An antibody interface on an EthD family reductase

How does an antibody grip a surface that water already solvates well? Our site, on an EthD family reductase, mixes helices and loops rich in charged and polar groups with a few hydrophobic side chains. Any polar group we bury gives up water and needs a new partner in return. All the structures and binding changes here come from computer evaluation of modelled interfaces, and none is measured.

Here is the target: MTEQTGPTIVYVSYQGTPETHFDREYYVTQHIPLLTRSWQPHGLESAAAFFRAVDEPGTIAICELRFRDADALTAAMAAPETQAVMADVAQFTAIKPMRVRAAAM

And here is the starting antibody Fv: VH: QVQLVESGGGVVQPGRSLRLSCAASGFTFSEYPMHWVRQAPGKGLEWVAVMSADGDNKDYVDSVKGRFTISRDNSKNTLYLQMNRLRAEDTAVYYCARPPGNSGSSSASKKEKNADVWGQGTTVTVSS VL: DIQMTQSPSSLSASVGDRVTITCRASQGIVNYVGWYQQKPGKAPKRLIYATSNLVSGVPSRFSGSGSGTEFTLTISSVQPEDFVTYYCLQRFLGRWTFGGGTKVEIK

Folding the sequences together gives this model.
């Protein structure tokens, strides 16, 4: 079990090349608001999305999700709304997202 | 050149079936969700259906659920709409459409990848 | 389901007039719309994305604004080629919802 005492941070990243399709407009205007509405009742505190600045293979997009604590993250992942959030990925990319829970230094 | 070309429209009696095709070229078809949109004579645009890039997820406007089936063949760069039990109200021009989308490249922001793409449509007429 | 109520359904204008077209969303979760132009016999062409951003190559006389449930398309000085039909579009959970359209006619 982690010994972290602050918010629980999750990074959701999308790996690809400069030619890989990713609908940035849909992601920012539709997907991020969807996950925010879906997970705020379960302890999501913030969601911040970033796109790569340079054209190289690797991370195209990354979102930092901040949950109140680990119990909040667990509740959000189990929530009935979460199936719709996950299914919505198909609307803006064919890339399977990678999720990494962050540890504090 | 990014292009979508619909075909398979025609005149049919109520209760019959038609299958529409949409041939795609000039982009990586397998990476994009694809849509059907229709427009009845003198009327507005109506979204009909969507299919995810991998073909695993689809959704429909309520008026066609159970009668229409969207499908795709990524090896042929082709989107399909099977229309069964056609009704007079299904009479329309049917467009296939690719949603707007950015590439993973920051330098491609002004390019055709940001635009949505529409075909010129195929006409379906359902009449006795 | 989200419904988009577009008004007016038609309007008359003279070349050079300012034209305003409105879309109202049935639910407050619609924060962004696109605006499309359609000439007779042609597929729609996108003018505005994400409520207020002009698509590259679209004349600057077109602009969009709005928030919450009310969104507008403005043509600051209508030109002869602008007397066509306009639609708003909202995308949500993969579904596309169009407004009913506005036909802009020459007075």
């Amino acid at each position: 079990m982690t010994e972290q005492t602050g918010p629980t941070i999750v990074y959701v990243s999308y790996q690809g090349t400069p030619e890989t399709h990713f609908d940035r407009e849909y992601y920012v205007t539709q997907h991020i608001p969807l996950l925010t509405r879906s997970w705020q009742p379960h302890g999501l505190e913030s969601a911040a999305a970033f796109f790569r600045a340079v054209d190289e293979p690797g991370t195209i997009a990354i979102c930092e999700l901040r949950f109140r604590d680990a119990d909040a993250l667990t509740a959000a992942m189990a929530a009935p709304e979460t199936q719709a959030v996950m299914a919505d990925v198909a609307q803006f990319t064919a890339i399977k997202p990678m999720r990494v829970r962050a540890a504090a230094m | 050149q990014v292009q979508l070309v619909e075909s398979g429209g025609g005149v049919v009696q109520p209760g019959r079936s038609l299958r529409l095709s949409c041939a795609a070229s000039g982009f990586t078809f397998s990476e994009y969700p694809m849509h059907w949109v229709r427009q009845a004579p003198g009327k507005g645009l109506e979204w009909v259906a969507v299919m995810s890039a991998d073909g695993d997820n689809k959704d429909y406007v309520d008026s066609v659920k159970g009668r229409f089936t969207i499908s795709r063949d990524n090896s042929k760069n082709t989107l399909y709409l099977q229309m069964n039990r056609l009704r007079a109200e299904d009479t329309a021009v049917y467009y296939c459409a690719r949603p707007p989308g950015n590439s993973g490249s920051s330098s491609a922001s002004k390019k055709e990848k940001n635009a949505d793409v529409w075909g010129q449509g195929t006409t379906v007429t359902v009449s006795s | 389901d989200i419904q988009m109520t577009q008004s007016p359904s038609s309007l008359s204008a003279s070349v050079g007039d300012r034209v305003t077209i409105t879309c109202r969303a049935s639910q407050g979760i619609v924060n962004y719309v696109g605006w499309y132009q359609q000439k007779p016999g042609k597929a729609p062409k996108r003018l505005i994305y994400a409520t207020s951003n002009l698509v590259s190559g679209v004349p600057s006389r077109f602009s969009g604004s709005g928030s919450g449930t009310e969104f507008t398309l403005t043509i600051s000085s209508v030109q002869p080629e602008d007397f066509v039909t306009y639609y708003c579009l909202q995308r949500f959970l993969g579904r596309w919802t169009f407004g009913g359209g506005t036909k802009v006619e020459i007075k």

Numbering runs sequentially along each chain. Every mutant is made from, and compared with, the best design so far, which we call the parent.

We begin with Y to R at light-chain position 49, which is predicted to be harmless. This framework tyrosine rests against target E25, and arginine does the same, forming no salt bridge despite its charge. We keep the parent.

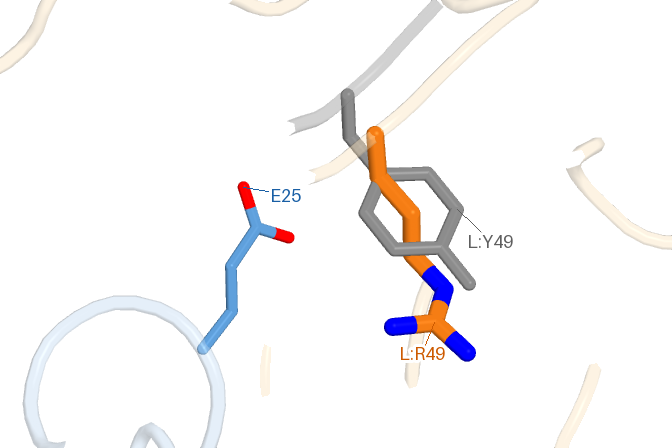
Y to R at light-chain position 49 beside target E25, with the old side chain gray, the new one orange and the target blue. These views use one predicted model apiece and draw its polar contacts as dashes; only those that persist from model to model count as bonds in the text.

With R to N at light-chain position 91, predicted affinity decreases sharply. The arginine, in CDR-L3, forms salt bridges with target D23 and E25 and lies against Y26. The mutant cannot be placed reliably, plausibly because a short, neutral side chain is a poor match for this acidic patch.

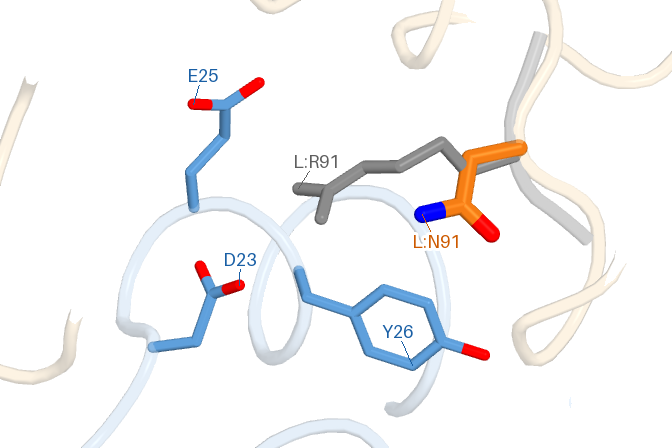
R to N at light-chain position 91, with target D23, E25 and Y26.

N to Y at heavy-chain position 57 is a predicted gain, and becomes the parent. This CDR-H2 residue trades a glancing contact with target A90 for one with Q91, while heavy-chain E31 loses a backbone hydrogen bond to target H21. These contacts do not explain the improvement.

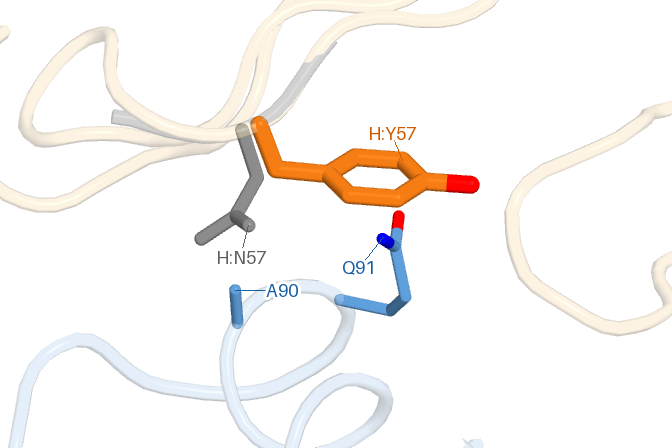
N to Y at heavy-chain position 57, with target A90 and Q91.

R to K at light-chain position 91 is predicted to be tolerated. Lysine gives up the salt bridges but lies along target Y26 and Q30, and light-chain F92 now meets target L34. Set beside asparagine, this suggests that length, positive charge or both matter more than the exact ion pairs. The parent keeps arginine.

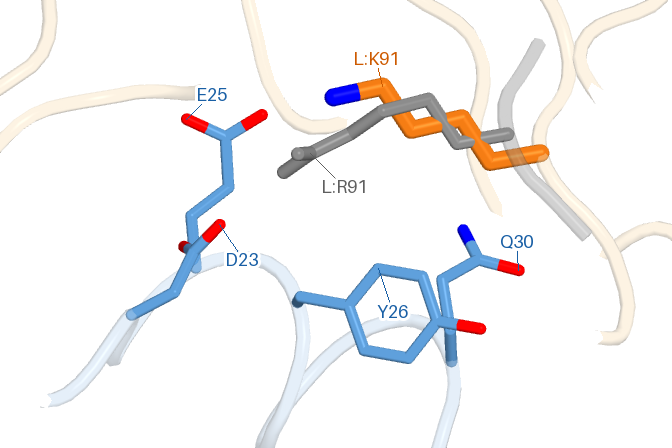
R to K at light-chain position 91, with target D23, E25, Y26 and Q30.

Now take S to N at heavy-chain position 52, S to F at heavy-chain position 106 and G to L at light-chain position 94. Together they are predicted to be very damaging. In the parent, heavy-chain S52 grazes target A90, heavy-chain S106 hydrogen-bonds to target D55, and the light-chain G94 backbone bonds to target Y26. No dependable complex emerges, and either the lost hydroxyl or the added bulk could be responsible.

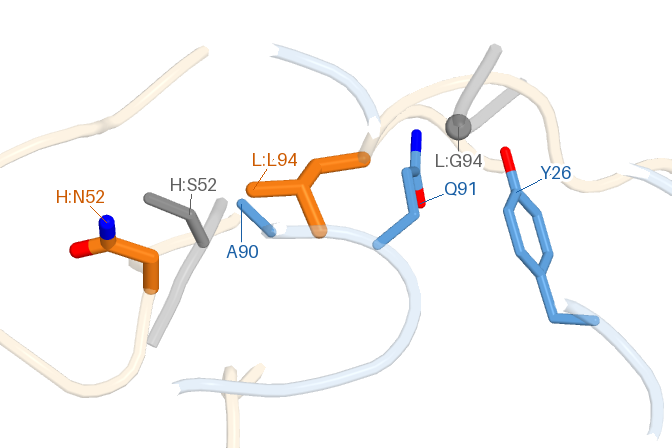
G to L at light-chain position 94 and S to N at heavy-chain position 52, with target Y26, A90 and Q91.

P to N at heavy-chain position 99, with I to L at light-chain position 29 and G to R at light-chain position 94, gives a large predicted loss. The proline brushes target D23, while the isoleucine and glycine backbones hydrogen-bond to target R37 and Y26. Replacing proline or glycine can reshape a loop, but we have no trustworthy structure to confirm that.

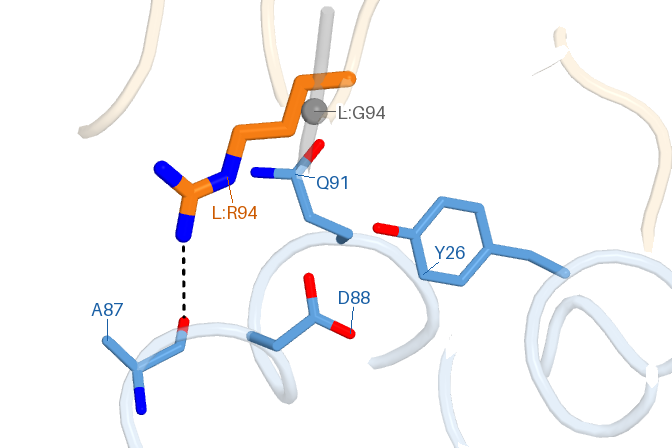
G to R at light-chain position 94, with target Y26, A87, D88 and Q91.

On its own, P to A at heavy-chain position 99 is expected to hurt. The faint contact with target D23 disappears, as do the salt bridges from heavy-chain K110 to target E19 and from light-chain R91 to target E25, although heavy-chain Y57 settles against target Q91. Proline's rigid ring may brace CDR-H3 and so position its neighbours.

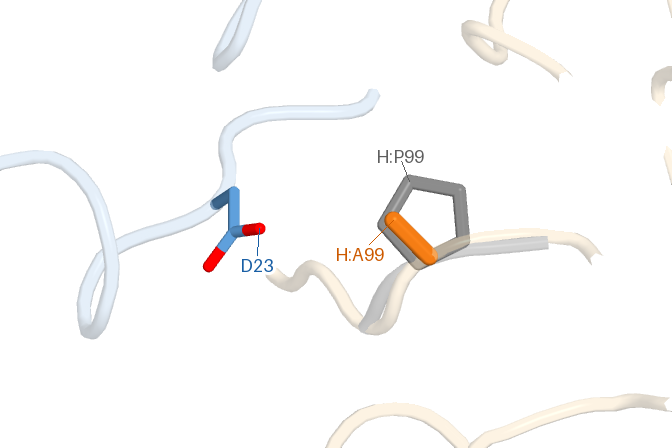
P to A at heavy-chain position 99, with target D23.

Combine E to L at heavy-chain position 31, Y to E at heavy-chain position 32 and G to A at light-chain position 94, and predicted affinity decreases steeply. The parent's CDR-H1 holds target H21, with glutamate bonding to its backbone and tyrosine leaning against it. The mutant's placement is uncertain, so we cannot separate a disturbance there from the loss of glycine beside target Y26.

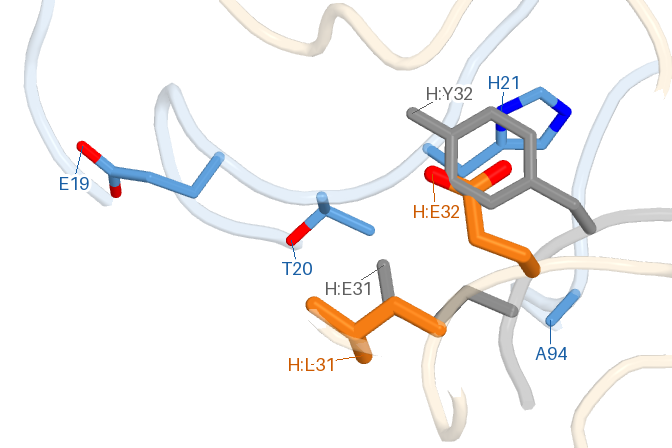
E to L at heavy-chain position 31 and Y to E at 32, with target E19, T20, H21 and A94.

S to P at heavy-chain position 52, Y to K at light-chain position 49 and L to H at light-chain position 93 are expected to hurt badly. The original residues meet target A90, E25 and L34, respectively. Polar histidine may suit L34 poorly, and proline may distort CDR-H2, though no convincing arrangement is found to test either idea.

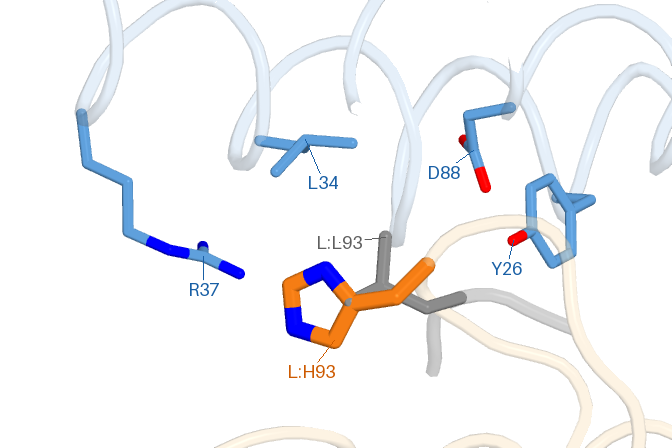
L to H at light-chain position 93, with target Y26, L34, R37 and D88.

Next come Y to N at heavy-chain position 57, S to T at heavy-chain position 107 and Y to R at light-chain position 32, for a severe predicted loss. This undoes the earlier gain, adds a branch near target D55 and removes a ring that covers target T29. The resulting model is too uncertain to divide the blame.

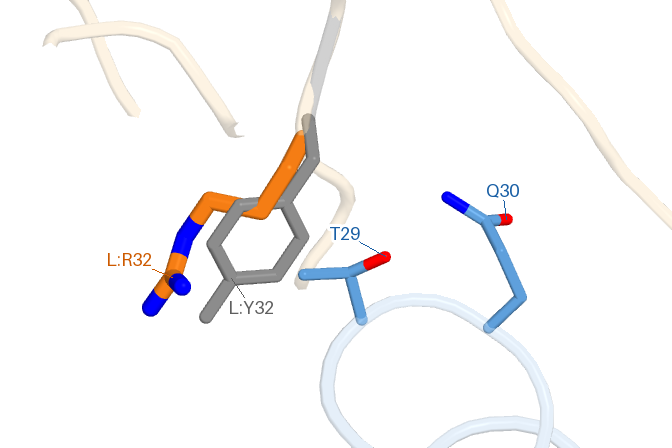
Y to R at light-chain position 32, with target T29 and Q30.

With N to G at heavy-chain position 102, S to G at heavy-chain position 105 and F to Y at light-chain position 92, predicted affinity increases, and we have a new parent. Heavy-chain position 102 loses its hydrogen bond to target P18, but backbone bonds appear from heavy-chain G105, S103 and E31 to target D55, T20 and H21, respectively. Light-chain Y92, like the phenylalanine, only skims the target. Glycine's flexibility may let CDR-H3 fit the target backbone more closely, although no single replacement can take the credit.

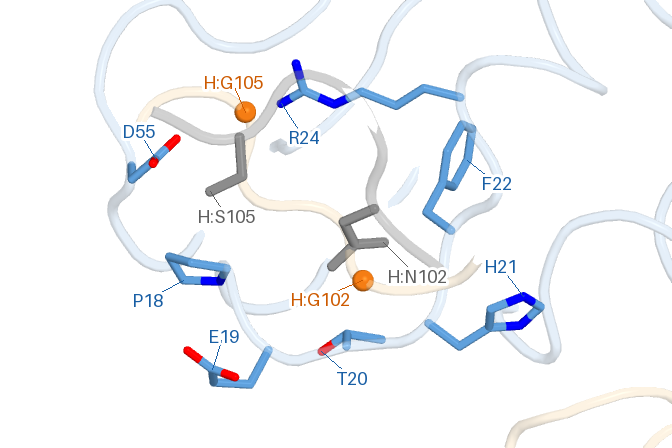
N to G at heavy-chain position 102 and S to G at 105, with target P18 through F22, R24 and D55.

L to A at light-chain position 93 is predicted to be strongly damaging. Leucine nestles against target L34, with its backbone bonded to target Y26. Alanine instead contacts target A84 and D88, and although some contacts form elsewhere, heavy-chain S103 loses hydrogen bonds to target T17 and T20. Leucine's hydrophobic bulk seems to keep the wider interface in register.

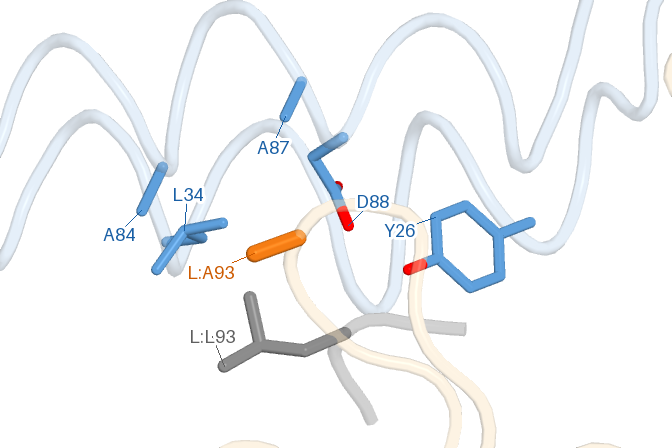
L to A at light-chain position 93, with target Y26, L34, A84, A87 and D88.

P to D at heavy-chain position 33, S to K at heavy-chain position 107 and Y to F at light-chain position 49 bring a major predicted loss. The proline sits against target H21 and Q91, the serine near D55 and the tyrosine against E25. Burying a carboxylate in proline's place could be costly, but without a reliable complex that remains a guess.

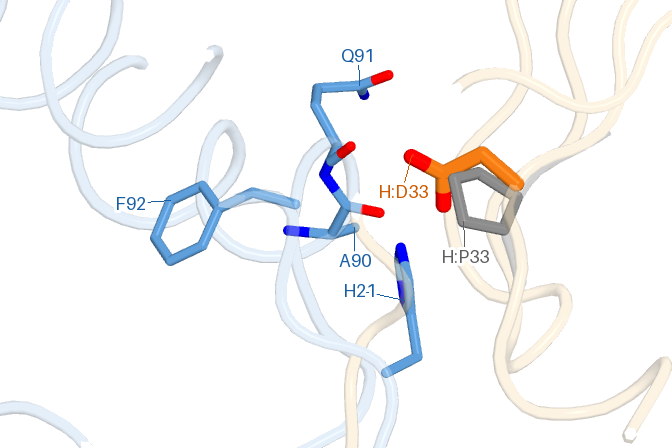
P to D at heavy-chain position 33, with target H21, A90, Q91 and F92.

In the heavy chain, Y to H at position 32, S to Y at position 52 and S to D at position 103 are predicted to be very harmful. The first two positions lie by target H21 and A90, while heavy-chain S103 hydrogen-bonds to the backbone of target T17, P18 and T20. Aspartate cannot replace a hydroxyl as a donor, which is one possible cause, though the mutant's geometry is unresolved.

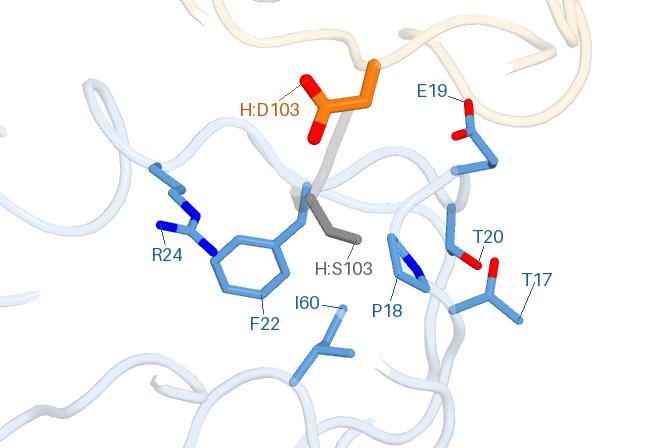
S to D at heavy-chain position 103, with target T17 through T20, F22, R24 and I60.

For Y to S at heavy-chain position 57, R to Y at light-chain position 91 and G to Y at light-chain position 94, predicted affinity decreases greatly. We remove the ring near target Q91 and the charge facing D23 and E25, and add bulk beside Y26. No credible fit is found, and any of these might contribute.

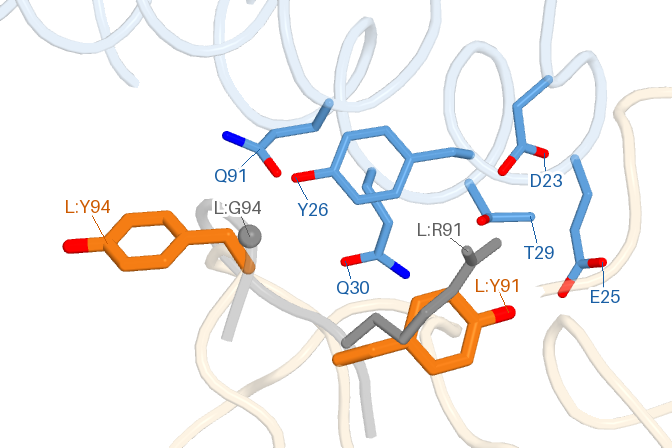
G to Y at light-chain position 94 and R to Y at 91, with target D23, E25, Y26, T29, Q30 and Q91.

Y to R at light-chain position 49 returns on the current parent, and here it is predicted to be harmful. Either side chain still touches target E25, but heavy-chain G104 loses its backbone pairing with target P18. The local contacts do not explain this, and the effect apparently depends on the surrounding sequence.

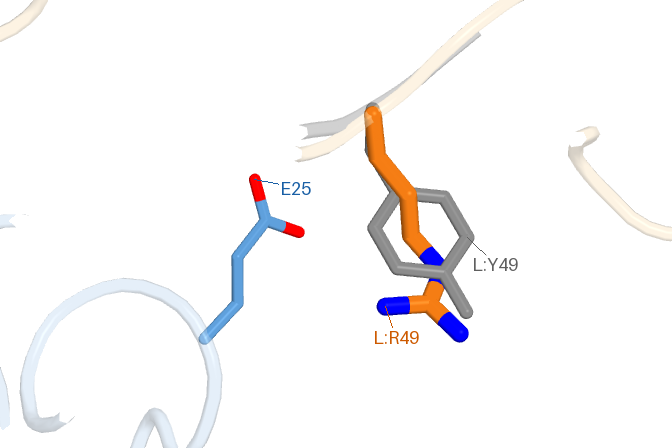
Y to R at light-chain position 49, with target E25.

The best design therefore carries heavy-chain Y57, G102 and G105 and light-chain Y92. It shows a large predicted gain over the start, with moderate confidence in the modelled interface.

Here is its sequence: VH: QVQLVESGGGVVQPGRSLRLSCAASGFTFSEYPMHWVRQAPGKGLEWVAVMSADGDYKDYVDSVKGRFTISRDNSKNTLYLQMNRLRAEDTAVYYCARPPGGSGGSSASKKEKNADVWGQGTTVTVSS VL: DIQMTQSPSSLSASVGDRVTITCRASQGIVNYVGWYQQKPGKAPKRLIYATSNLVSGVPSRFSGSGSGTEFTLTISSVQPEDFVTYYCLQRYLGRWTFGGGTKVEIK

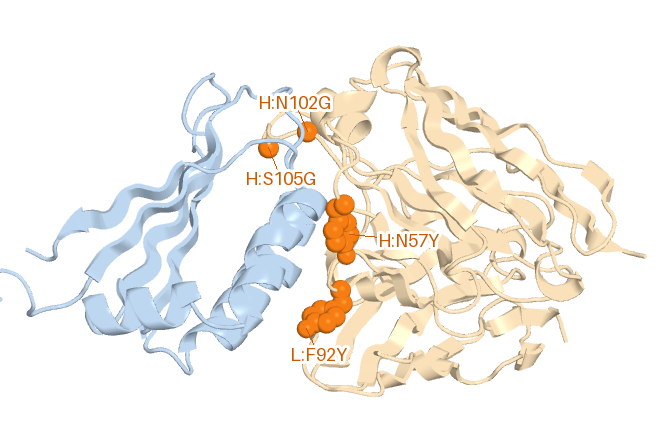
The whole complex, with the target pale blue, the antibody pale orange and side chains that differ from the start as orange spheres.

So what does this target want? In CDR-L3, the predictions favor a long, positive side chain at light-chain position 91, facing target D23 and E25, and leucine at light-chain position 93, against target L34. In CDR-H3, they favor proline at heavy-chain position 99. Evidence from combined replacements also points to small residues at heavy-chain positions 102 to 106, with glycines for flexibility and serines bonding to the target backbone and D55. At the edge, tyrosine is preferred to asparagine at heavy-chain position 57.

The predictions argue against short side chains at light-chain positions 91 and 93, and against assuming that a new positive charge near target E25 will help. They also suggest keeping heavy-chain CDR-H1 intact around target H21 and leaving glycine at light-chain position 94, though those residues are only ever replaced alongside others.